# Designing a minibinder against MsrB

The target is bacterial peptide methionine sulfoxide reductase MsrB.

Target sequence: MSASHDEAAQGTYGVEKTDEEWRRELSPEQYSVLREAGTERPWTGELLDEGRAGLYTCAACGAELFKSGTKFDSGCGWPSFYESIRPEAVQLLEDDSLGMVRTEVRCANCGSHLGHVFPDGFGTPTGDRYCMNSISLNFAPEA

Starting minibinder sequence: QQKEGLTREELFRELERVEREQVAAMEELIKKDPNFSEDDATFLFGMAVFAEYGEQMKSEEGRELGIKILERVLEKVRALKRKYQ

Modelled complex:
């Protein structure tokens, strides 16, 4: 458990709830990933192969996070995007757990853990790979 | 460099190799860090597979095998945590 990781987040979010409120609103699996920074098992997420045009939103608070047009099949086993919908939609934090440096990605509106971003998105417009837990996101297909 | 065109049997053997290497590395981490978690193991295994076999993991068969081996990794991690607690 990386309690210091969660405590490094600072400031206020647009949506703030107590842990008890989050546990009531989220499934246990959602809570484990979104609020406790757990990792969804690779290759199993429902949005991994989602290919329709649409919008990916935060499963905890509904904030808009990614557009389908930035999604690509990276092969890493989690939904991958090369760019957030807007720079301010996500919060990036340094994560040096496991003796390596990673960049954690959180929803900027509620602080929920989404995944990590890596600079290995070769062949994409940005060079980035936002490697997001499928359970952290909802998908709204375009009409 | 990513390997391509592996048969199911070849990929399975390669994933078993990654399992052995990663479990050995994880054992050392578990000895040093009582907070090492199954989520840590999941991340480390997933990234190790991605580094060598990302293209193979785009297929349904590759993902099925990856899931199978990951379940074995997590069982071994649970056993290691019981051993060193």

Every structure and every effect on binding described here is a computer prediction, not a measurement.

## Helix 2 and the target's aromatic residues

In which direction does predicted affinity move with the binder replacements V49->P and F50->L? Sharply downward. In the parent, the best design so far, both positions lie in helix 2: V49 rests against target W43, and F50 covers target G75, C76 and R129. The candidate cannot be placed reliably on the target. Proline may disrupt the helix, and leucine lacks the broad ring, but their effects cannot be separated. The starting design remains the parent.

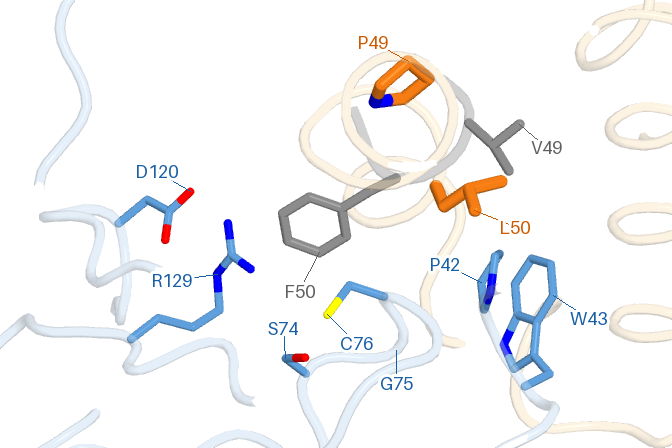
V49->P and F50->L near target W43, G75, C76 and R129, with old side chains gray, new ones orange and target residues blue. Throughout, dashed lines are the polar contacts of just the one model drawn; the text goes by what most predictions agree on, which may be fewer bonds.

Would N35->D with V49->S be expected to make binding worse or better? Much worse. Binder N35 sits in a loop with no consistent target contact, whereas V49 meets target W43. No dependable binding arrangement emerges. A plausible cause is that small, polar serine is a poor partner for tryptophan, although the new loop charge could also matter.

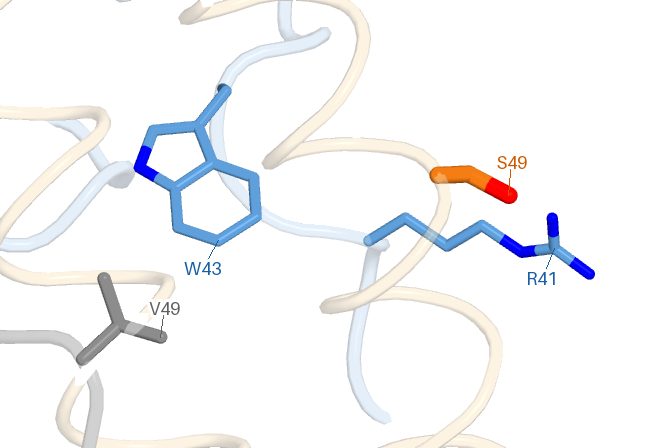
V49->S, overlaid on the parent's pose, beside target R41 and W43.

What consequence do F43->G and V49->A have for modelled binding? It becomes far weaker. Binder F43, also in helix 2, lies against target R102 and F118. Glycine removes that side chain, while alanine shortens the one facing target W43. The candidate's position on the target is uncertain, probably because so much nonpolar surface is gone. Glycine may also loosen the helix.

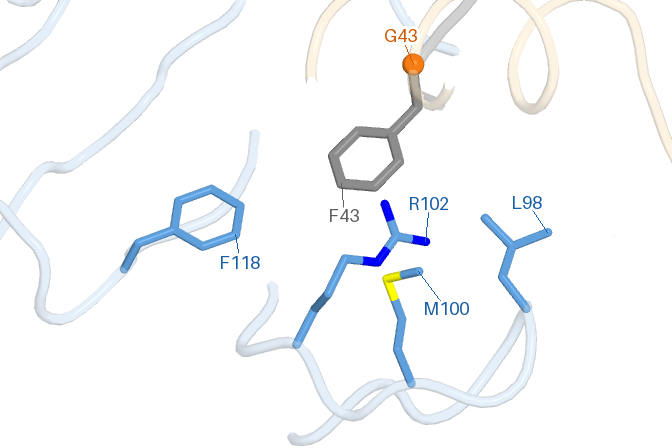
F43->G, overlaid on the parent's pose, among target L98, M100, R102 and F118.

Which way does computed affinity go with F45->M and F50->V? A long way down. In helix 2, F45 touches target W43, but M45 finds no regular partner. Binder V50 reaches only target C76, giving up G75 and R129. Both patches lose an aromatic ring, and the reduced packing is a likely explanation, though neither replacement is tested alone.

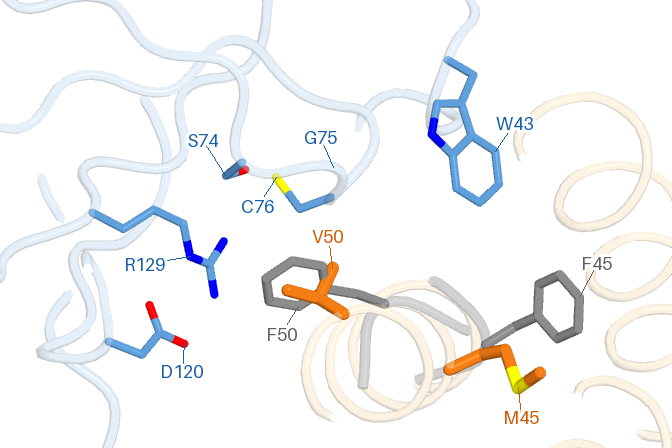
F45->M and F50->V with target W43, G75, C76 and R129.

Would F50->Y with I67->V make the binder worse or better in the prediction? Neither, to any clear extent. Binder Y50 preserves the phenylalanine's contacts, adds target S74 and forms a hydrogen bond to target R129. In helix 3, the shorter V67 keeps target W43 but loses T44, while binder L70 now reaches that tryptophan too. Both conservative replacements may be tolerated, or a gain may cancel a loss. Neither is carried forward.

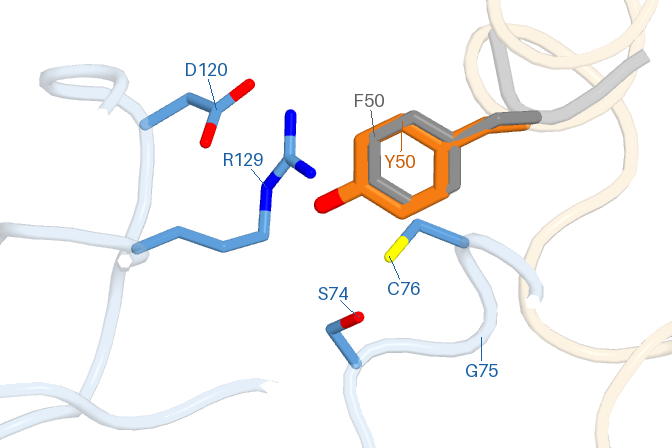
F50->Y beside target S74, G75, C76 and R129.

What do F43->D and R63->Y do to predicted binding? They weaken it. Binder D43 forms a salt bridge with target R102 and a hydrogen bond to T39, but abandons target F118, which binder M47 now touches. In helix 3, Y63 still lies against target W43 and L48, with a hydrogen bond to D49 in place of arginine's salt bridge. The new polar contacts apparently do not repay the loss of the ring at 43, the positive charge at 63, or both.

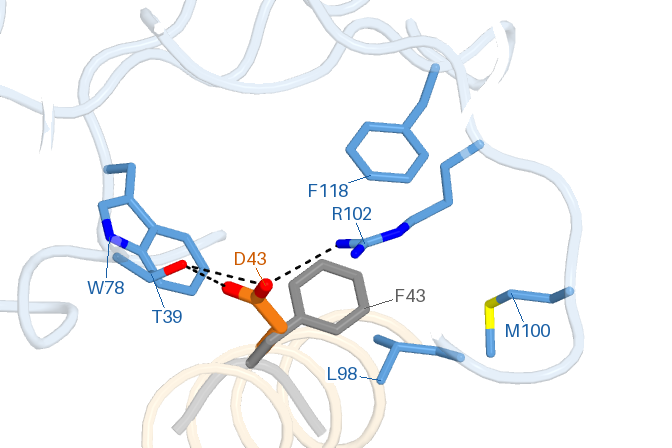
F43->D with target T39, W78, R102 and F118.

## The ends of the helices and the interface rim

Where does K58->L take the expected affinity? Downward. Binder K58, late in helix 2, lies against target D73 and G75, and leucine touches the same residues. The contacts alone therefore do not explain the drop. Lysine's positive charge may suit the neighborhood of the acidic D73 even without a salt bridge, an attraction that leucine cannot offer.

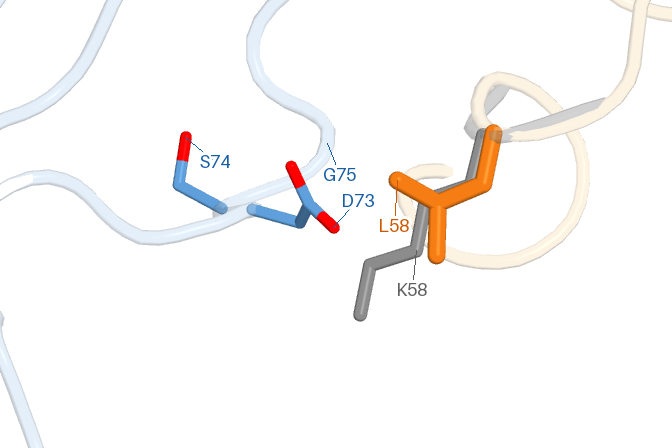
K58->L next to target D73, S74 and G75.

Is the binder predicted to be worse or better with Y84->R? It is about the same. Position 84 is at the far end of helix 3, where neither tyrosine nor arginine keeps in contact with the target. That presumably explains why such a different side chain matters so little. The parent stays as it is.

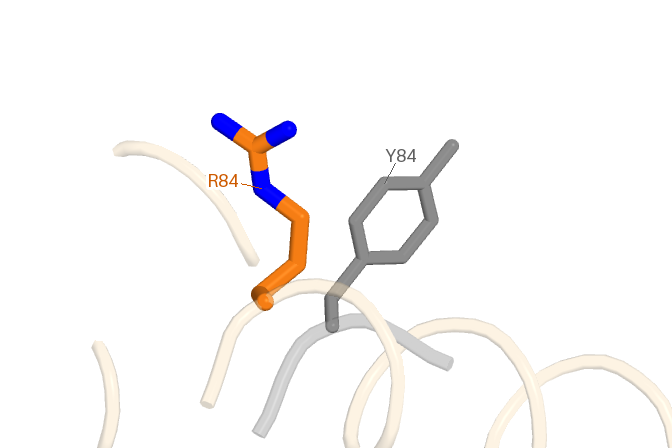
Y84->R on the binder, with no target residue near enough to draw.

How does L74->R affect computed binding? Binding becomes stronger. In helix 3, L74 only grazes target R41, whereas R74 packs against it. Two positive charges are now close together, but a similar pairing between binder R78 and target R41 disappears. Arginines can stack their flat ends despite their charge, so better packing or relief at position 78 may account for the gain. This candidate becomes the parent.

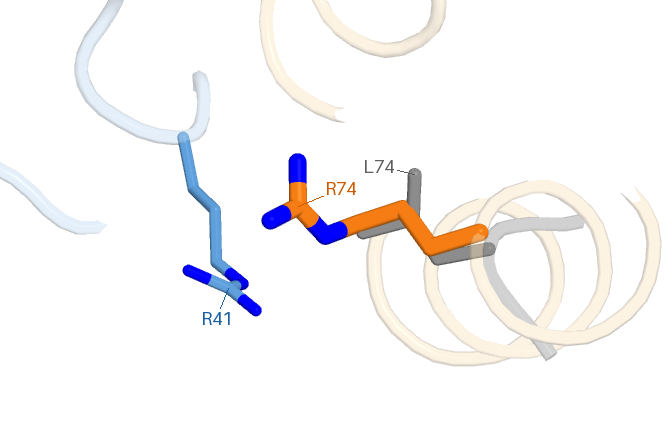
L74->R beside target R41.

## Helix 2 and the surface around target W78 and R129

In which direction does M47->E move modelled affinity? It stays roughly where it is. Binder M47, in helix 2, brushes target F118 and R129. Glutamate makes a salt bridge with that arginine but also comes close to the negative target D120. Attraction and repulsion may offset each other, which is a reason to inspect all the neighbors of a new charge. The candidate is not kept.

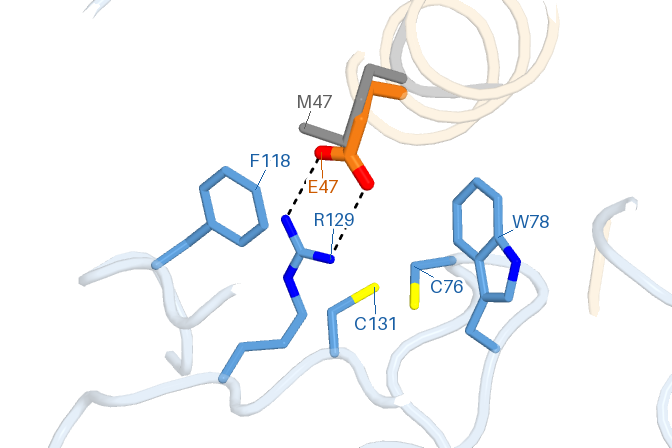
M47->E among target C76, W78, F118, R129 and C131.

Would G54->T together with K58->Q be expected to help or harm binding? To harm it. Threonine turns a marginal contact between helix 2 and target G75 into a closer one. However, binder Q58 scarcely reaches target D73 and G75, and binder R63 loses target L48. As with leucine, removing the charge at 58 may be costly, though the added bulk at 54 could also shift the fit.

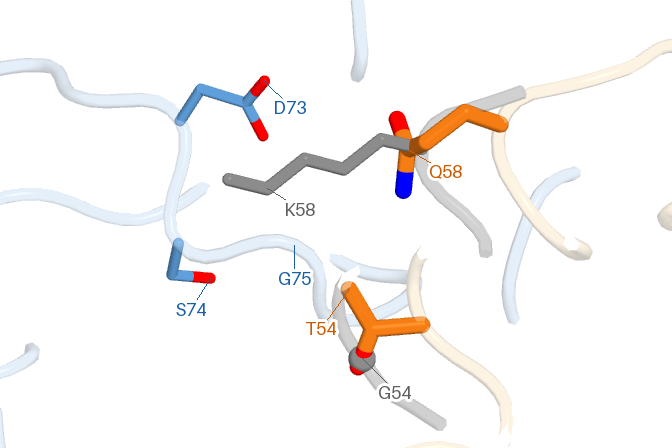
G54->T and K58->Q facing target D73, S74 and G75.

What follows for predicted binding from T42->D and F50->R? It becomes much weaker. Binder T42, in helix 2, skims target T39 through P42 as well as W78, while aspartate settles against P42. Binder R50 gains a salt bridge with target D120 and hydrogen bonds to the target backbone, but brings its positive charge close to target R129. Binder D39 also loses target G38, and binder L70 loses target R41. Repulsion and the cost of shielding new charges from water may outweigh the added bonds.

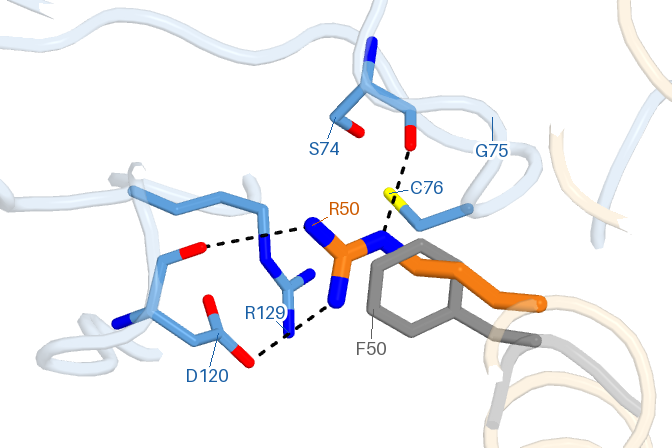
F50->R with target S74, G75, C76, D120 and R129.

Which way does computed affinity shift with T42->S and M47->E? Strongly upward. Binder S42 makes only glancing contact with target R41, P42 and W78. Binder E47 again pairs with target R129 near D120, and now also rests on W78, while binder F50 extends to target S74. Since M47->E alone changes little in the same parent, serine appears to make the difference, by itself or in concert with glutamate. Dropping threonine's methyl group may let helix 2 seat better. Both replacements pass into the new parent.

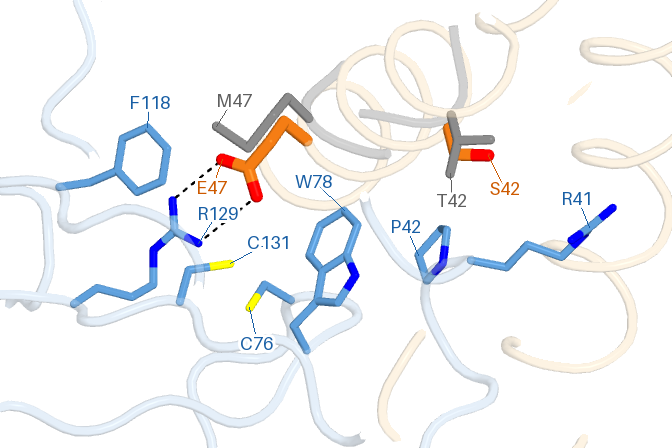
T42->S and M47->E with target R41, P42, W78, F118 and R129.

## Helix 3 and the target loops

Would I67->F with L70->W make modelled binding worse or better? Far worse. In the parent's helix 3, I67 fits against target W43 and T44, and L70 against target R41 and P42. With both enlarged, the prediction yields no trustworthy complex, so there are no new contacts to interpret. The two rings may simply be too bulky for the space along this loop.

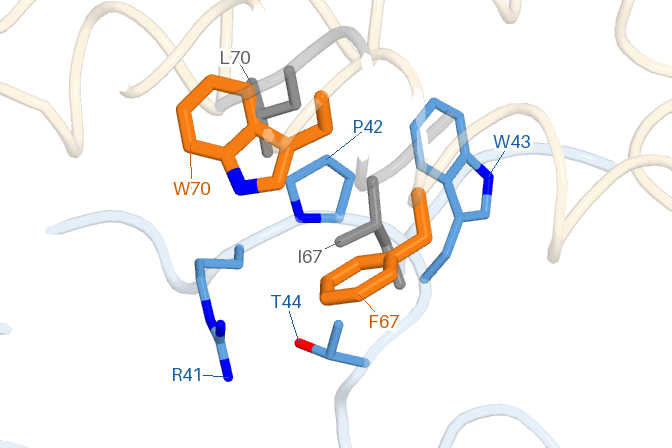
I67->F and L70->W along target R41, P42, W43 and T44.

What effect are R63->K and L70->N predicted to have on binding? They strengthen it. Binder K63 preserves the packing against target W43 and L48 and the salt bridge with D49. Binder N70 keeps target P42 but releases R41, which binder E71 now contacts. Asparagine may leave room for this glutamate to meet an oppositely charged partner, although the lysine could contribute too. The pair is carried forward in the new parent.

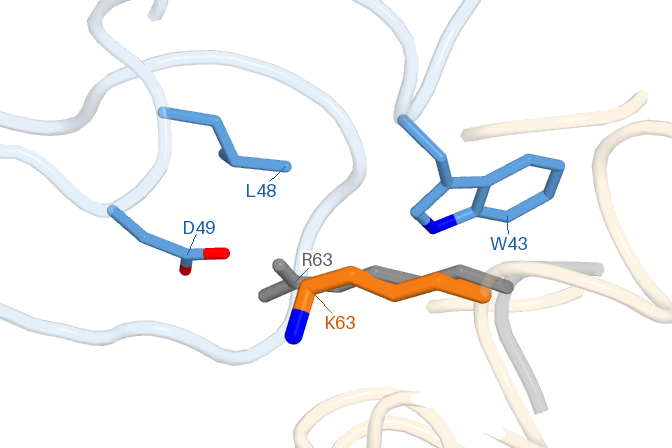
R63->K beside target W43, L48 and D49.

Where does expected affinity go with G66->Q and I67->M? Steeply down. Binder G66, in helix 3, hardly meets target W43, whereas glutamine presses against it and forms a hydrogen bond. Binder M67 keeps that tryptophan but loses target T44. Although binder K58 gains a hydrogen bond to the backbone of target D73, binder D39, F45 and E47 lose their packing with target G38, W43 and W78, respectively. Such scattered losses suggest that extra bulk near the tryptophan displaces helix 2.

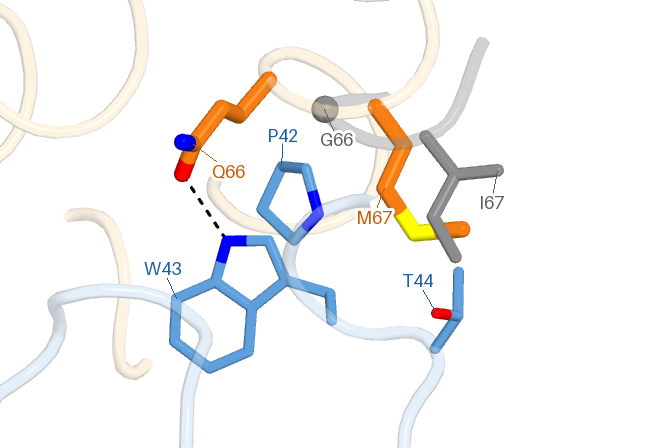
G66->Q and I67->M around target P42, W43 and T44.

Would F50->P with R74->L leave predicted binding worse or better? Worse. Binder F50 spans target S74, G75, C76 and R129, and proline holds none of these contacts. The restored binder L74 touches target R41, but binder E71 no longer does. Binder K58 gains a salt bridge with target D73 while losing G75, and binder E55 comes near the same acidic residue. The missing ring and strain in helix 2 are plausible causes, and undoing the earlier gain at 74 may add to them. The parent is retained.

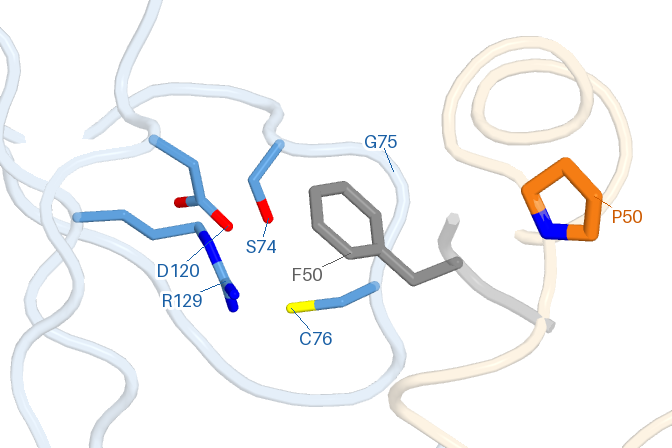
F50->P opposite target S74, G75, C76 and R129.

## The interface as a whole

The best design carries T42->S, M47->E, R63->K, L70->N and L74->R, and is predicted to bind far better than the starting design.

Final sequence: QQKEGLTREELFRELERVEREQVAAMEELIKKDPNFSEDDASFLFGEAVFAEYGEQMKSEEGKELGIKINERVREKVRALKRKYQ

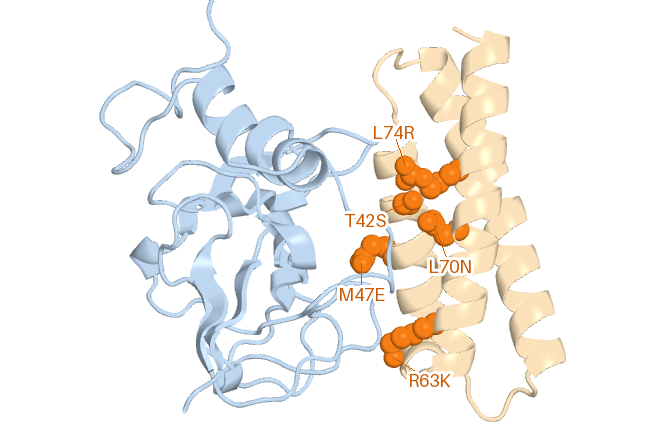
The final complex, with the target pale blue, the binder pale orange and the side chains that differ from the start as orange spheres.

The predictions favor a nonpolar cradle for target W43, built from binder F45, V49, M57 and I67, with glycine retained at 66. They also favor aromatic rings at binder 43, against target R102 and F118, and at binder 50, across target S74 to C76 and R129. Binder F36, D40, F43 and L44 surround target L98, and binder D39 hydrogen-bonds to the backbone of target T39. Much of the evidence comes from paired replacements, so individual preferences remain inferences.

Around this core, the favored binder has positive side chains at 58 and 63, near target D73 and D49. It combines a small serine at 42 with a glutamate at 47 that pairs with target R129. It also places asparagine at 70 and arginine at 74, with binder E71 forming a salt bridge to target R41.

The predictions argue against proline or added glycine in helix 2, stripping away its aromatic rings, and crowding the target loop from binder positions 66, 67 and 70. On this surface, a new hydrogen bond or salt bridge looks most useful when the core packing survives.